The site on this target, a metallo-beta-lactamase domain-containing protein from Chloroflexota, mixes acidic side chains with nonpolar patches across several loops and a short helix. A binder has to cover the nonpolar surface without stranding charges away from water. The starting design is a 66-residue minibinder that meets the site with two helices. All structures and binding outcomes here are computer predictions, not measurements.

Target sequence: MILHKIHFKNSYLNTSYLLKDDFSNEAIIIDVPEEPFPIIEVIEKLNVKIKLVLLTHHHLDHAGGLPVLREKYDFQVALGKADCRSTPTERVAFVEPDIEISDGDNFYIGKEKIQSITVPGHTLGSNCFLIENNLFSGDVLFPGRAGITDSADQFKLTIRSLKEKIYVLNDDIEFFPGHGEGGEKIKDFKAQFDTFIKSDYSEKYGVVWWVDGYKERW

Starting binder sequence: SKKIKRLEKELEYYKLRLKLLEKRLIEYKKEGNKDGEKEVEKKIKYVKKVIKMIKKRLKKAIKEDQ

Structure prediction before any mutation:
Amino acid sequence: MILHKIHFKNSYLNTSYLLKDDFSNEAIIIDVPEEPFPIIEVIEKLNVKIKLVLLTHHHLDHAGGLPVLREKYDFQVALGKADCRSTPTERVAFVEPDIEISDGDNFYIGKEKIQSITVPGHTLGSNCFLIENNLFSGDVLFPGRAGITDSADQFKLTIRSLKEKIYVLNDDIEFFPGHGEGGEKIKDFKAQFDTFIKSDYSEKYGVVWWVDGYKERW
Amino acid sequence: SKKIKRLEKELEYYKLRLKLLEKRLIEYKKEGNKDGEKEVEKKIKYVKKVIKMIKKRLKKAIKEDQ
Repeated sequence: MILHKIHFKNSYLNTSYLLKDDFSNEAIIIDVPEEPFPIIEVIEKLNVKIKLVLLTHHHLDHAGGLPVLREKYDFQVALGKADCRSTPTERVAFVEPDIEISDGDNFYIGKEKIQSITVPGHTLGSNCFLIENNLFSGDVLFPGRAGITDSADQFKLTIRSLKEKIYVLNDDIEFFPGHGEGGEKIKDFKAQFDTFIKSDYSEKYGVVWWVDGYKERW
Repeated sequence: SKKIKRLEKELEYYKLRLKLLEKRLIEYKKEGNKDGEKEVEKKIKYVKKVIKMIKKRLKKAIKEDQ
């Protein structure tokens, strides 16, 4: 499997990912921001056929480019089950997926398995996608912090998901968030996370850090 | 049909999104926020293209249902 990172020059600095099969022109896309022209450019440069779009969650900056992408290409769309029946808003995209993802569902690029890990918190239907040592974390995990949350209950749910499902993974896994550069290792932040969850975070939400010094505009 | 109803809901969503973006543009102009104006103008152009695409798909879907 060949990974292509697609950095958007937008206000949120979105990053989409294209996973290409080694032996065919088949590819899978993870997230489609609005104005998906950087994605189209990569598709045309590589001359790939898009089989599937995997959405990490239903927010507009991760799913809002689908109408434009569907004008040019045919593909299936997968989205976490808990995000599938949401009412669209300014933040929540209109999505009609072909596949409703349940925790542990598998997808394939060639013979390579992509495992879905449902990680409620940022949204109830948020999923990470794991292939080889690459974790596509959407907006659930960033270097040294969680994704933004609107309430303490939502943040507690995120911490539970990270503790039970993400920080139990192999230490050598590299993670690739929905914004920024990606490619940091889970192990480089695990000790700070372990210290943080021993503290009283019961009232915390919004943008919450457990490692100082990493700065992201978002 | 189910396809027609889906496209109608999608069109309604993007029309609402366009109205909200146009309101935000007026607010940024009143504030003198030139960077915000440029960003919202780009989004308005994009959303107008999406509305046109959905209208075309809807027209085709209605014709096929006849």

Each trial alters the parent sequence, meaning the best design so far. Changes always refer to the binder, and target residues are identified as such.

## Trial 1

Due to Arg6→His/Glu10→Asp/Glu39→Leu/Lys43→Asp, the predicted interaction is severely undermined. In the parent, Arg6 pairs with target Glu96 and joins Glu10 against target Phe94, while Glu39 hydrogen-bonds to target Ser11. The variant has no reliable pose. Losing the salt bridge and placing Asp43 near target Glu35 may both contribute.

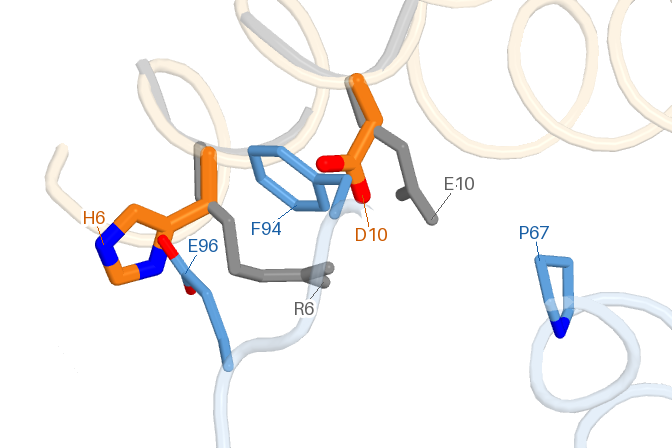
Arg6→His/Glu10→Asp overlaid on the parent's pose near target Phe94 and Glu96, with old side chains gray, new ones orange and target residues blue. Here and below, any dashes link polar atoms that lie close in one sampled model; the text goes by what most predictions agree on, which may be fewer bonds.

## Trial 2

Introducing Arg17→Ile/Leu20→Glu is predicted to raise binding greatly. On the first helix, position 17 gives up a salt bridge to target Glu34 and contact with target Leu60, and packs instead against target Thr89 and Glu90. Position 20 now only grazes Glu90, and binder Lys9 gains a salt bridge to target Glu96. A compact, branched side chain may fit this loop better than arginine, although neither change is tested alone. The variant becomes the parent.

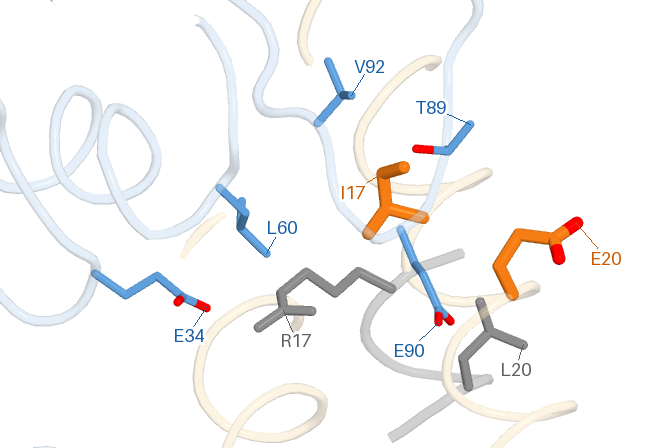
Arg17→Ile/Leu20→Glu with target Glu34, Leu60, Thr89 and Glu90.

## Trial 3

Relative to the parent sequence, Glu39→Ile/Lys42→Arg/Tyr46→Phe/Ile54→Leu strengthens the modelled association. All lie on the second helix. Ile39 replaces a hydrogen bond with packing on target Ser11 and Tyr12, and Arg42 forms a new salt bridge to target Glu35. Phe46 loses the hydrogen bond to the backbone of target Gly64 but keeps the ring's packing, while Leu54 makes no lasting contact. The added packing and charge pairing plausibly explain the gain, and all four changes are carried forward.

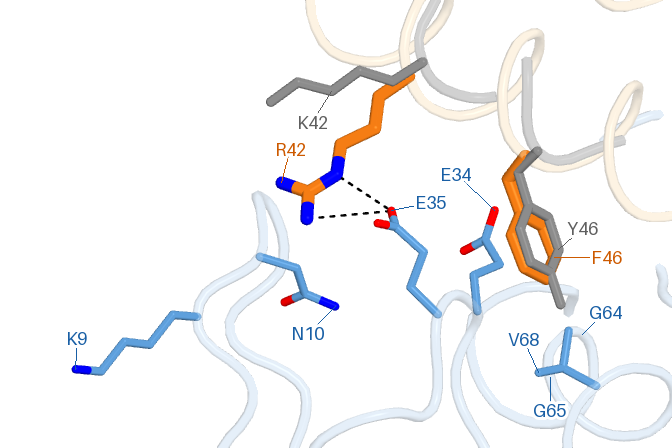
Tyr46→Phe/Lys42→Arg with target Glu34, Glu35, Gly64 and Val68.

## Trial 4

Due to Tyr13→Gly/Ile17→Leu/Glu20→Leu/Asp65→Ala, the computed interaction is much weaker. Tyr13 packs against target Pro88, Val92, Ala93 and Phe94 and hydrogen-bonds to the Val92 backbone, whereas glycine only brushes Pro88. Leu17 shifts toward target Leu60, Leu20 meets target Thr89, and position 65 stays clear of the interface. Binder Tyr14 also loses its hold on Phe94. Removal of the ring is a likely cause, though it is not isolated.

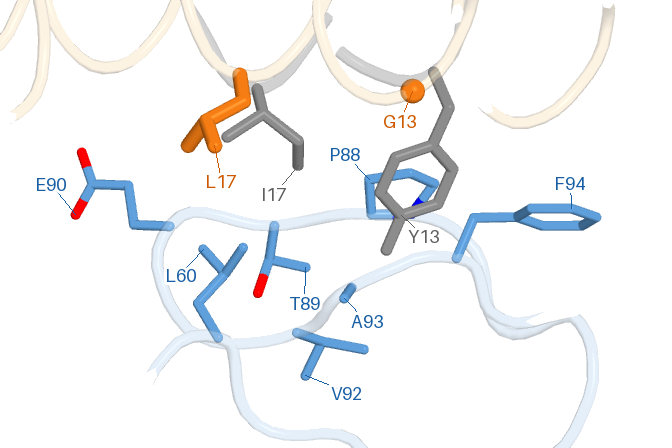
Tyr13→Gly/Ile17→Leu with target Leu60, Pro88, Val92 and Phe94.

## Trial 5

Introducing Arg6→Val/Leu21→Phe/Lys43→Ala/Phe46→Gln is expected to lower binding sharply. In the parent, Phe46 lies against target Glu34, Glu35, Gly64 and Val68, and Lys43 hydrogen-bonds to target Tyr12. Arg6 and Leu21 touch target Glu96 and Glu90, respectively. No dependable pose emerges, perhaps because glutamine and alanine cannot cover the same surface.

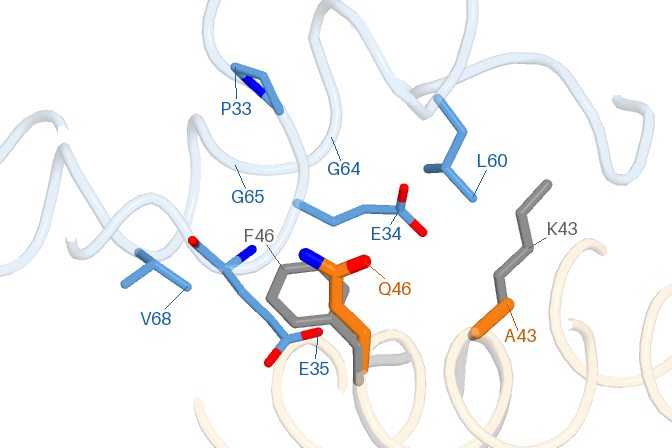
Phe46→Gln/Lys43→Ala overlaid on the parent's pose near target Glu34, Glu35 and Val68.

## Trial 6

Compared with the parent, Glu20→Arg/Lys43→Ser/Phe46→Trp/Arg57→Leu greatly weakens the predicted association. The variant cannot be placed with confidence. Leucine cannot reproduce the salt bridge from Arg57 to target Glu71, serine is probably too short to reach target Tyr12, and tryptophan may crowd the space that phenylalanine fills.

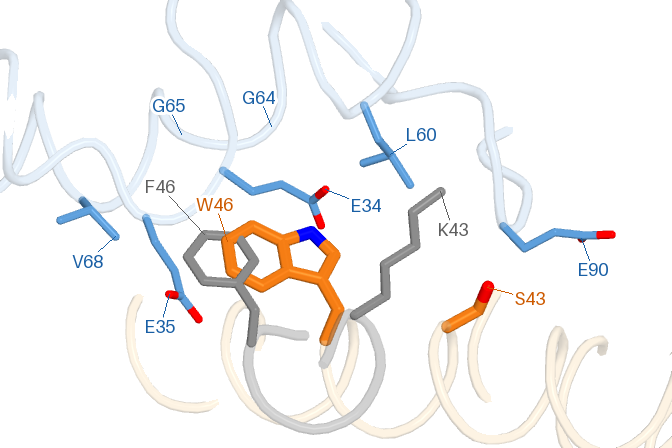
Phe46→Trp/Lys43→Ser with target Glu34, Glu35, Gly64 and Val68.

## Trial 7

With Arg6→Gly/Lys43→Gly, the modelled interaction is badly undermined. The changes remove the side chains that rest on target Glu96 and on target Tyr12 and Glu34, and the pose becomes uncertain. Glycine also destabilizes helices, so the cost could lie in both contact and folding.

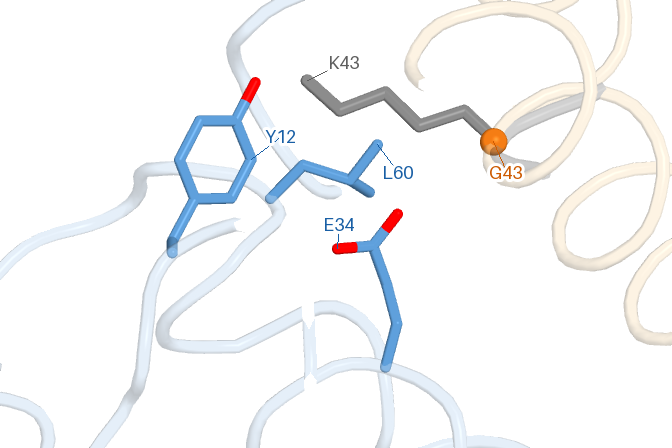
Lys43→Gly overlaid on the parent's pose near target Tyr12, Glu34 and Leu60.

## Trial 8

Introducing Ile17→Val/Ile39→Tyr lowers predicted binding. Valine, one carbon shorter, only skims target Pro88, Thr89 and Glu90, where isoleucine packs. Tyr39 gains a hydrogen bond to target Tyr12 but leaves target Ser11, and binder Lys43 loses its packing on Tyr12. The new bond apparently does not repay the looser fit.

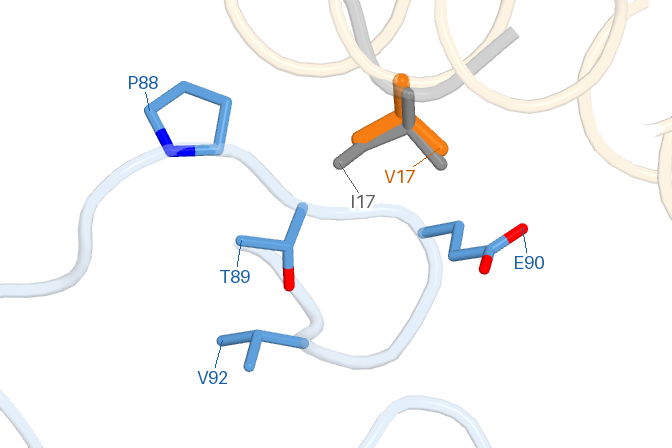
Ile17→Val with target Pro88, Thr89, Glu90 and Val92.

## Trial 9

Relative to the parent, Arg6→Lys/Lys9→Asn/Glu10→Tyr/Tyr13→Ile weakens the computed association substantially. These positions form the face that covers target Phe94 and Glu96. Asn9 lacks the charge for the Glu96 salt bridge, and Ile13 lacks tyrosine's ring and hydroxyl. Without a trustworthy pose, their separate effects remain unknown.

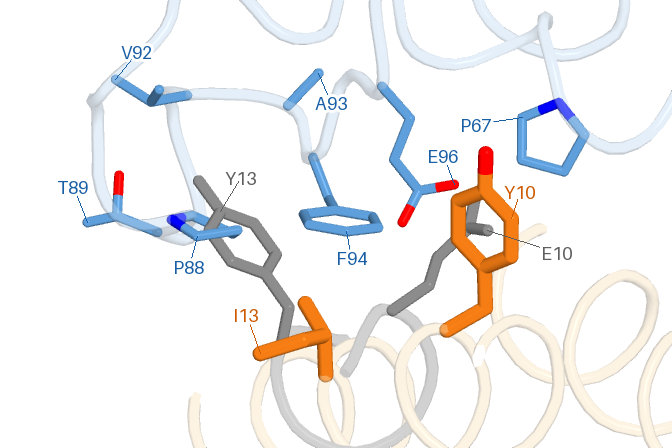
Tyr13→Ile/Glu10→Tyr with target Pro88, Val92, Phe94 and Glu96.

## Trial 10

Due to Leu21→Asn/Met53→Gln, the predicted interaction is heavily undermined. Leu21 rests against target Glu90, and Met53 against Val68 and Glu71 of the target helix. Both become polar amides, and no clear binding mode remains. This suggests that nonpolar contact matters even beside glutamates, whose side chains have hydrocarbon stems.

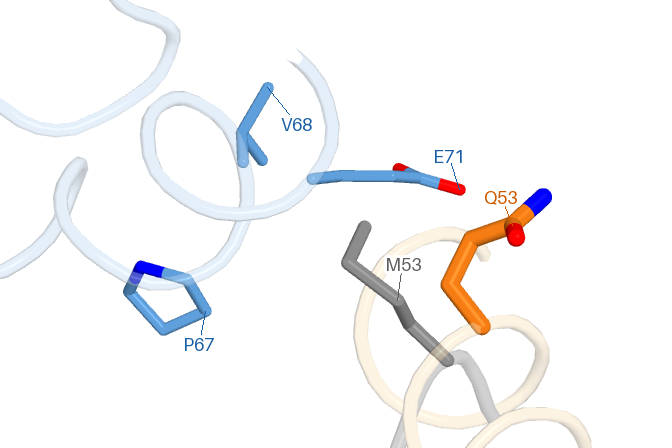
Met53→Gln with target Pro67, Val68 and Glu71.

## Trial 11

Introducing Glu10→Asp/Tyr13→Trp is predicted to reduce binding steeply. Asp10 leaves target Phe94 for a salt bridge with target Arg70. Trp13 still touches target Pro88 and Phe94 and adds Thr87, but loses target Ala93 and Val92, including the backbone hydrogen bond. Binder Tyr14 again separates from Phe94. The larger ring may seat poorly on this loop, and the new salt bridge does not appear to compensate.

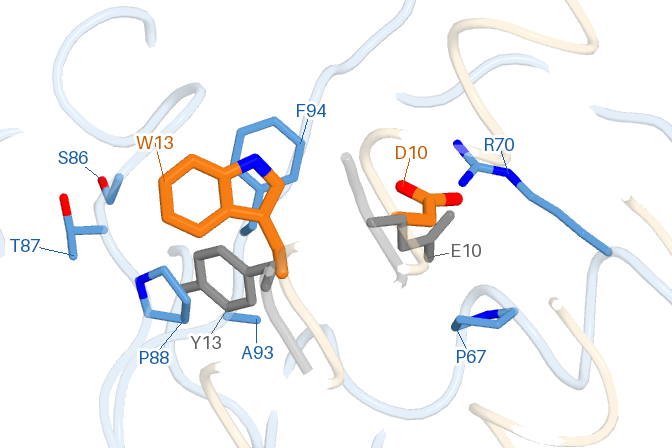
Tyr13→Trp/Glu10→Asp with target Arg70, Thr87, Pro88 and Phe94.

## Trial 12

Against the parent, Lys9→Thr/Glu10→Val/Glu20→Lys/Arg24→Val leaves the modelled association far weaker. Lys9 and Arg24 form salt bridges with target Glu96 and Glu90, respectively, which their replacements cannot make. The shorter side chains at 9 and 10 may also uncover target Phe94, although the pose is too uncertain to confirm this.

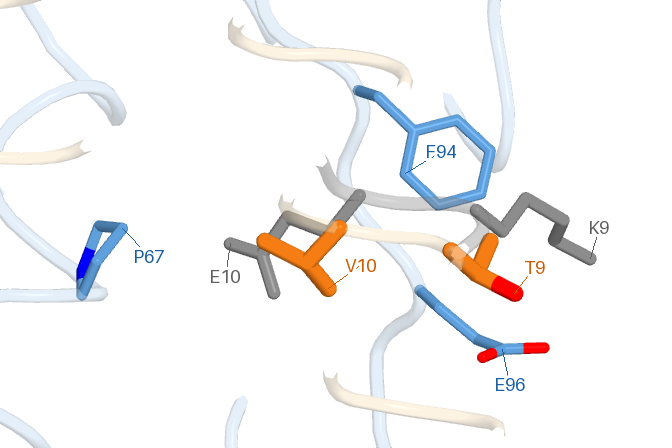
Lys9→Thr/Glu10→Val with target Pro67, Phe94 and Glu96.

## Trial 13

Due to Glu10→Met/Tyr13→Arg/Glu20→Arg/Arg42→His, the computed interaction deteriorates sharply. No convincing pose is found. Arg13 would bring a charge to the nonpolar patch around target Pro88 and Phe94, while the shorter, mostly neutral His42 is unlikely to preserve the salt bridge to target Glu35.

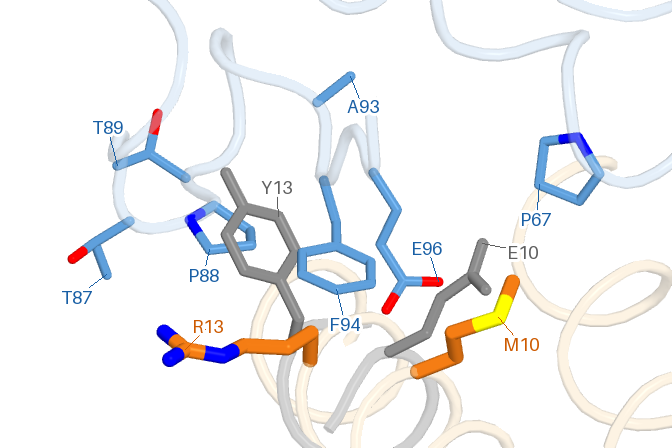
Tyr13→Arg/Glu10→Met with target Pro88, Ala93 and Phe94.

## Trial 14

Introducing Lys43→Arg/Lys49→Val is expected to raise binding. Arg43 keeps the hydrogen bond to target Tyr12, adds a salt bridge to target Glu34 and reaches target Leu60. Nearby, binder Arg42 gains contact with target Asn10, and Phe46 trades target Gly64 for Pro36. Because Val49 has no persistent contact, arginine's longer reach and broad charged group are the likelier explanation. Both changes enter the parent.

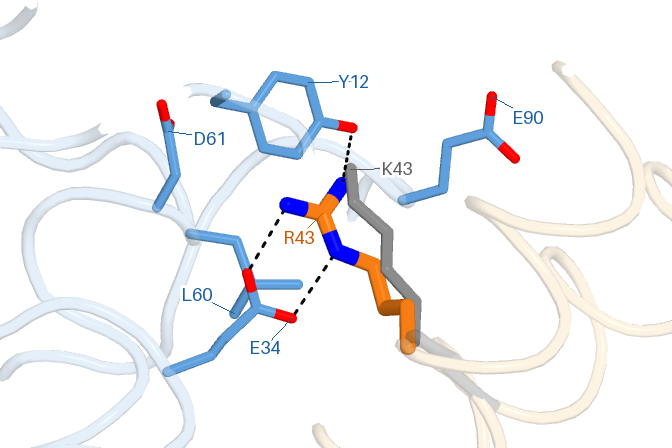
Lys43→Arg with target Tyr12, Glu34 and Leu60.

## Trial 15

Relative to this parent, Ile17→His/Arg43→Ile markedly weakens the predicted association, with no reliable pose. Histidine puts a polar ring where isoleucine packs on target Pro88, Thr89 and Glu90. Ile43 can neither hydrogen-bond to target Tyr12 nor pair with target Glu34. Either change could account for the loss.

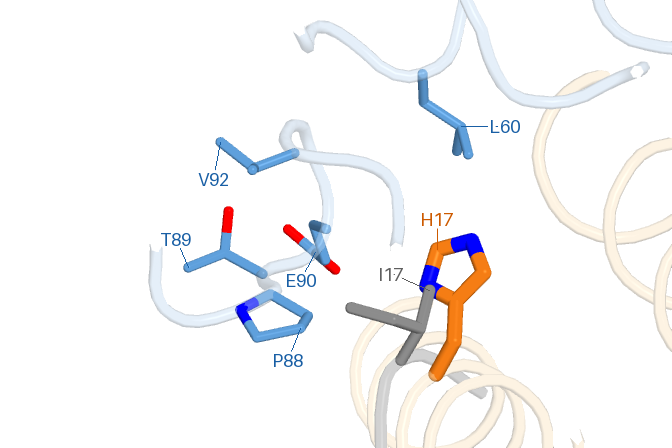
Ile17→His with target Pro88, Thr89 and Glu90.

## Trial 16

With Glu37→Ala/Val49→Met, the modelled interaction is essentially undisturbed. Position 37 stays away from the target, and Met49 makes only glancing contact with target Val68, consistent with both being peripheral. The parent is retained.

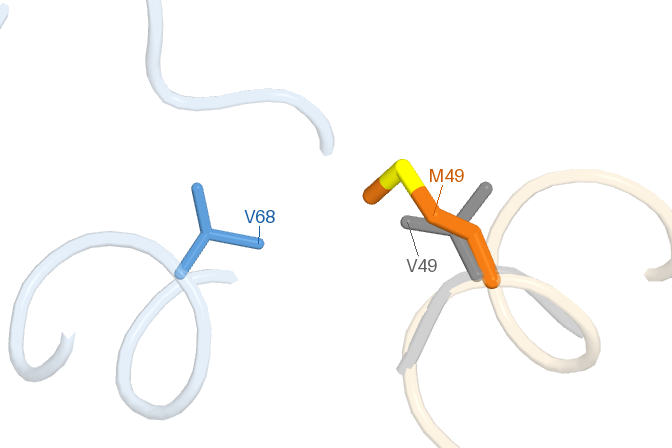
Val49→Met with target Val68.

## What the target favors

The best design comes from trial 14 and includes the changes from trials 2 and 3. It is predicted to bind far better than the start, with a confidently modelled interface.

Final binder sequence: SKKIKRLEKELEYYKLILKELEKRLIEYKKEGNKDGEKIVERRIKFVKVVIKMLKKRLKKAIKEDQ

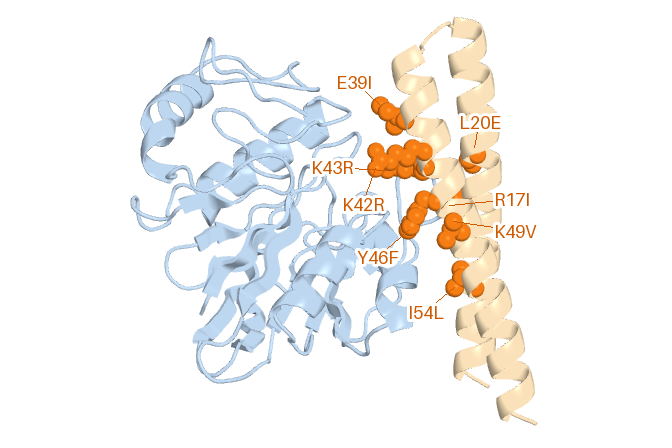
The final complex, with the target pale blue, the binder pale orange and side chains that differ from the start as orange spheres.

On the first helix, the predictions favor Tyr13 and Ile17 against the target loop running from Pro88 to Phe94, with Tyr14 holding Phe94 and Leu21 resting on Glu90. On the second, they favor nonpolar side chains: Ile39 at target Ser11 and Tyr12, Phe46 between target Glu34 and Val68, and Val50 and Met53 along the target helix.

Long, positively charged side chains complete the interface. Binder Arg6 and Lys9 pair with target Glu96, Arg24 with Glu90, Arg42 with Glu35, Arg43 with Glu34, and Arg57 with Glu71.

Since every trial combines changes, preferences at single positions remain inferences. The predictions argue against shortening or neutralizing these basic residues, placing tryptophan at 13 or 46, shrinking 13 or 17, and putting polar amides at 21, 46 or 53. They also disfavor giving up close packing for an extra salt bridge or hydrogen bond.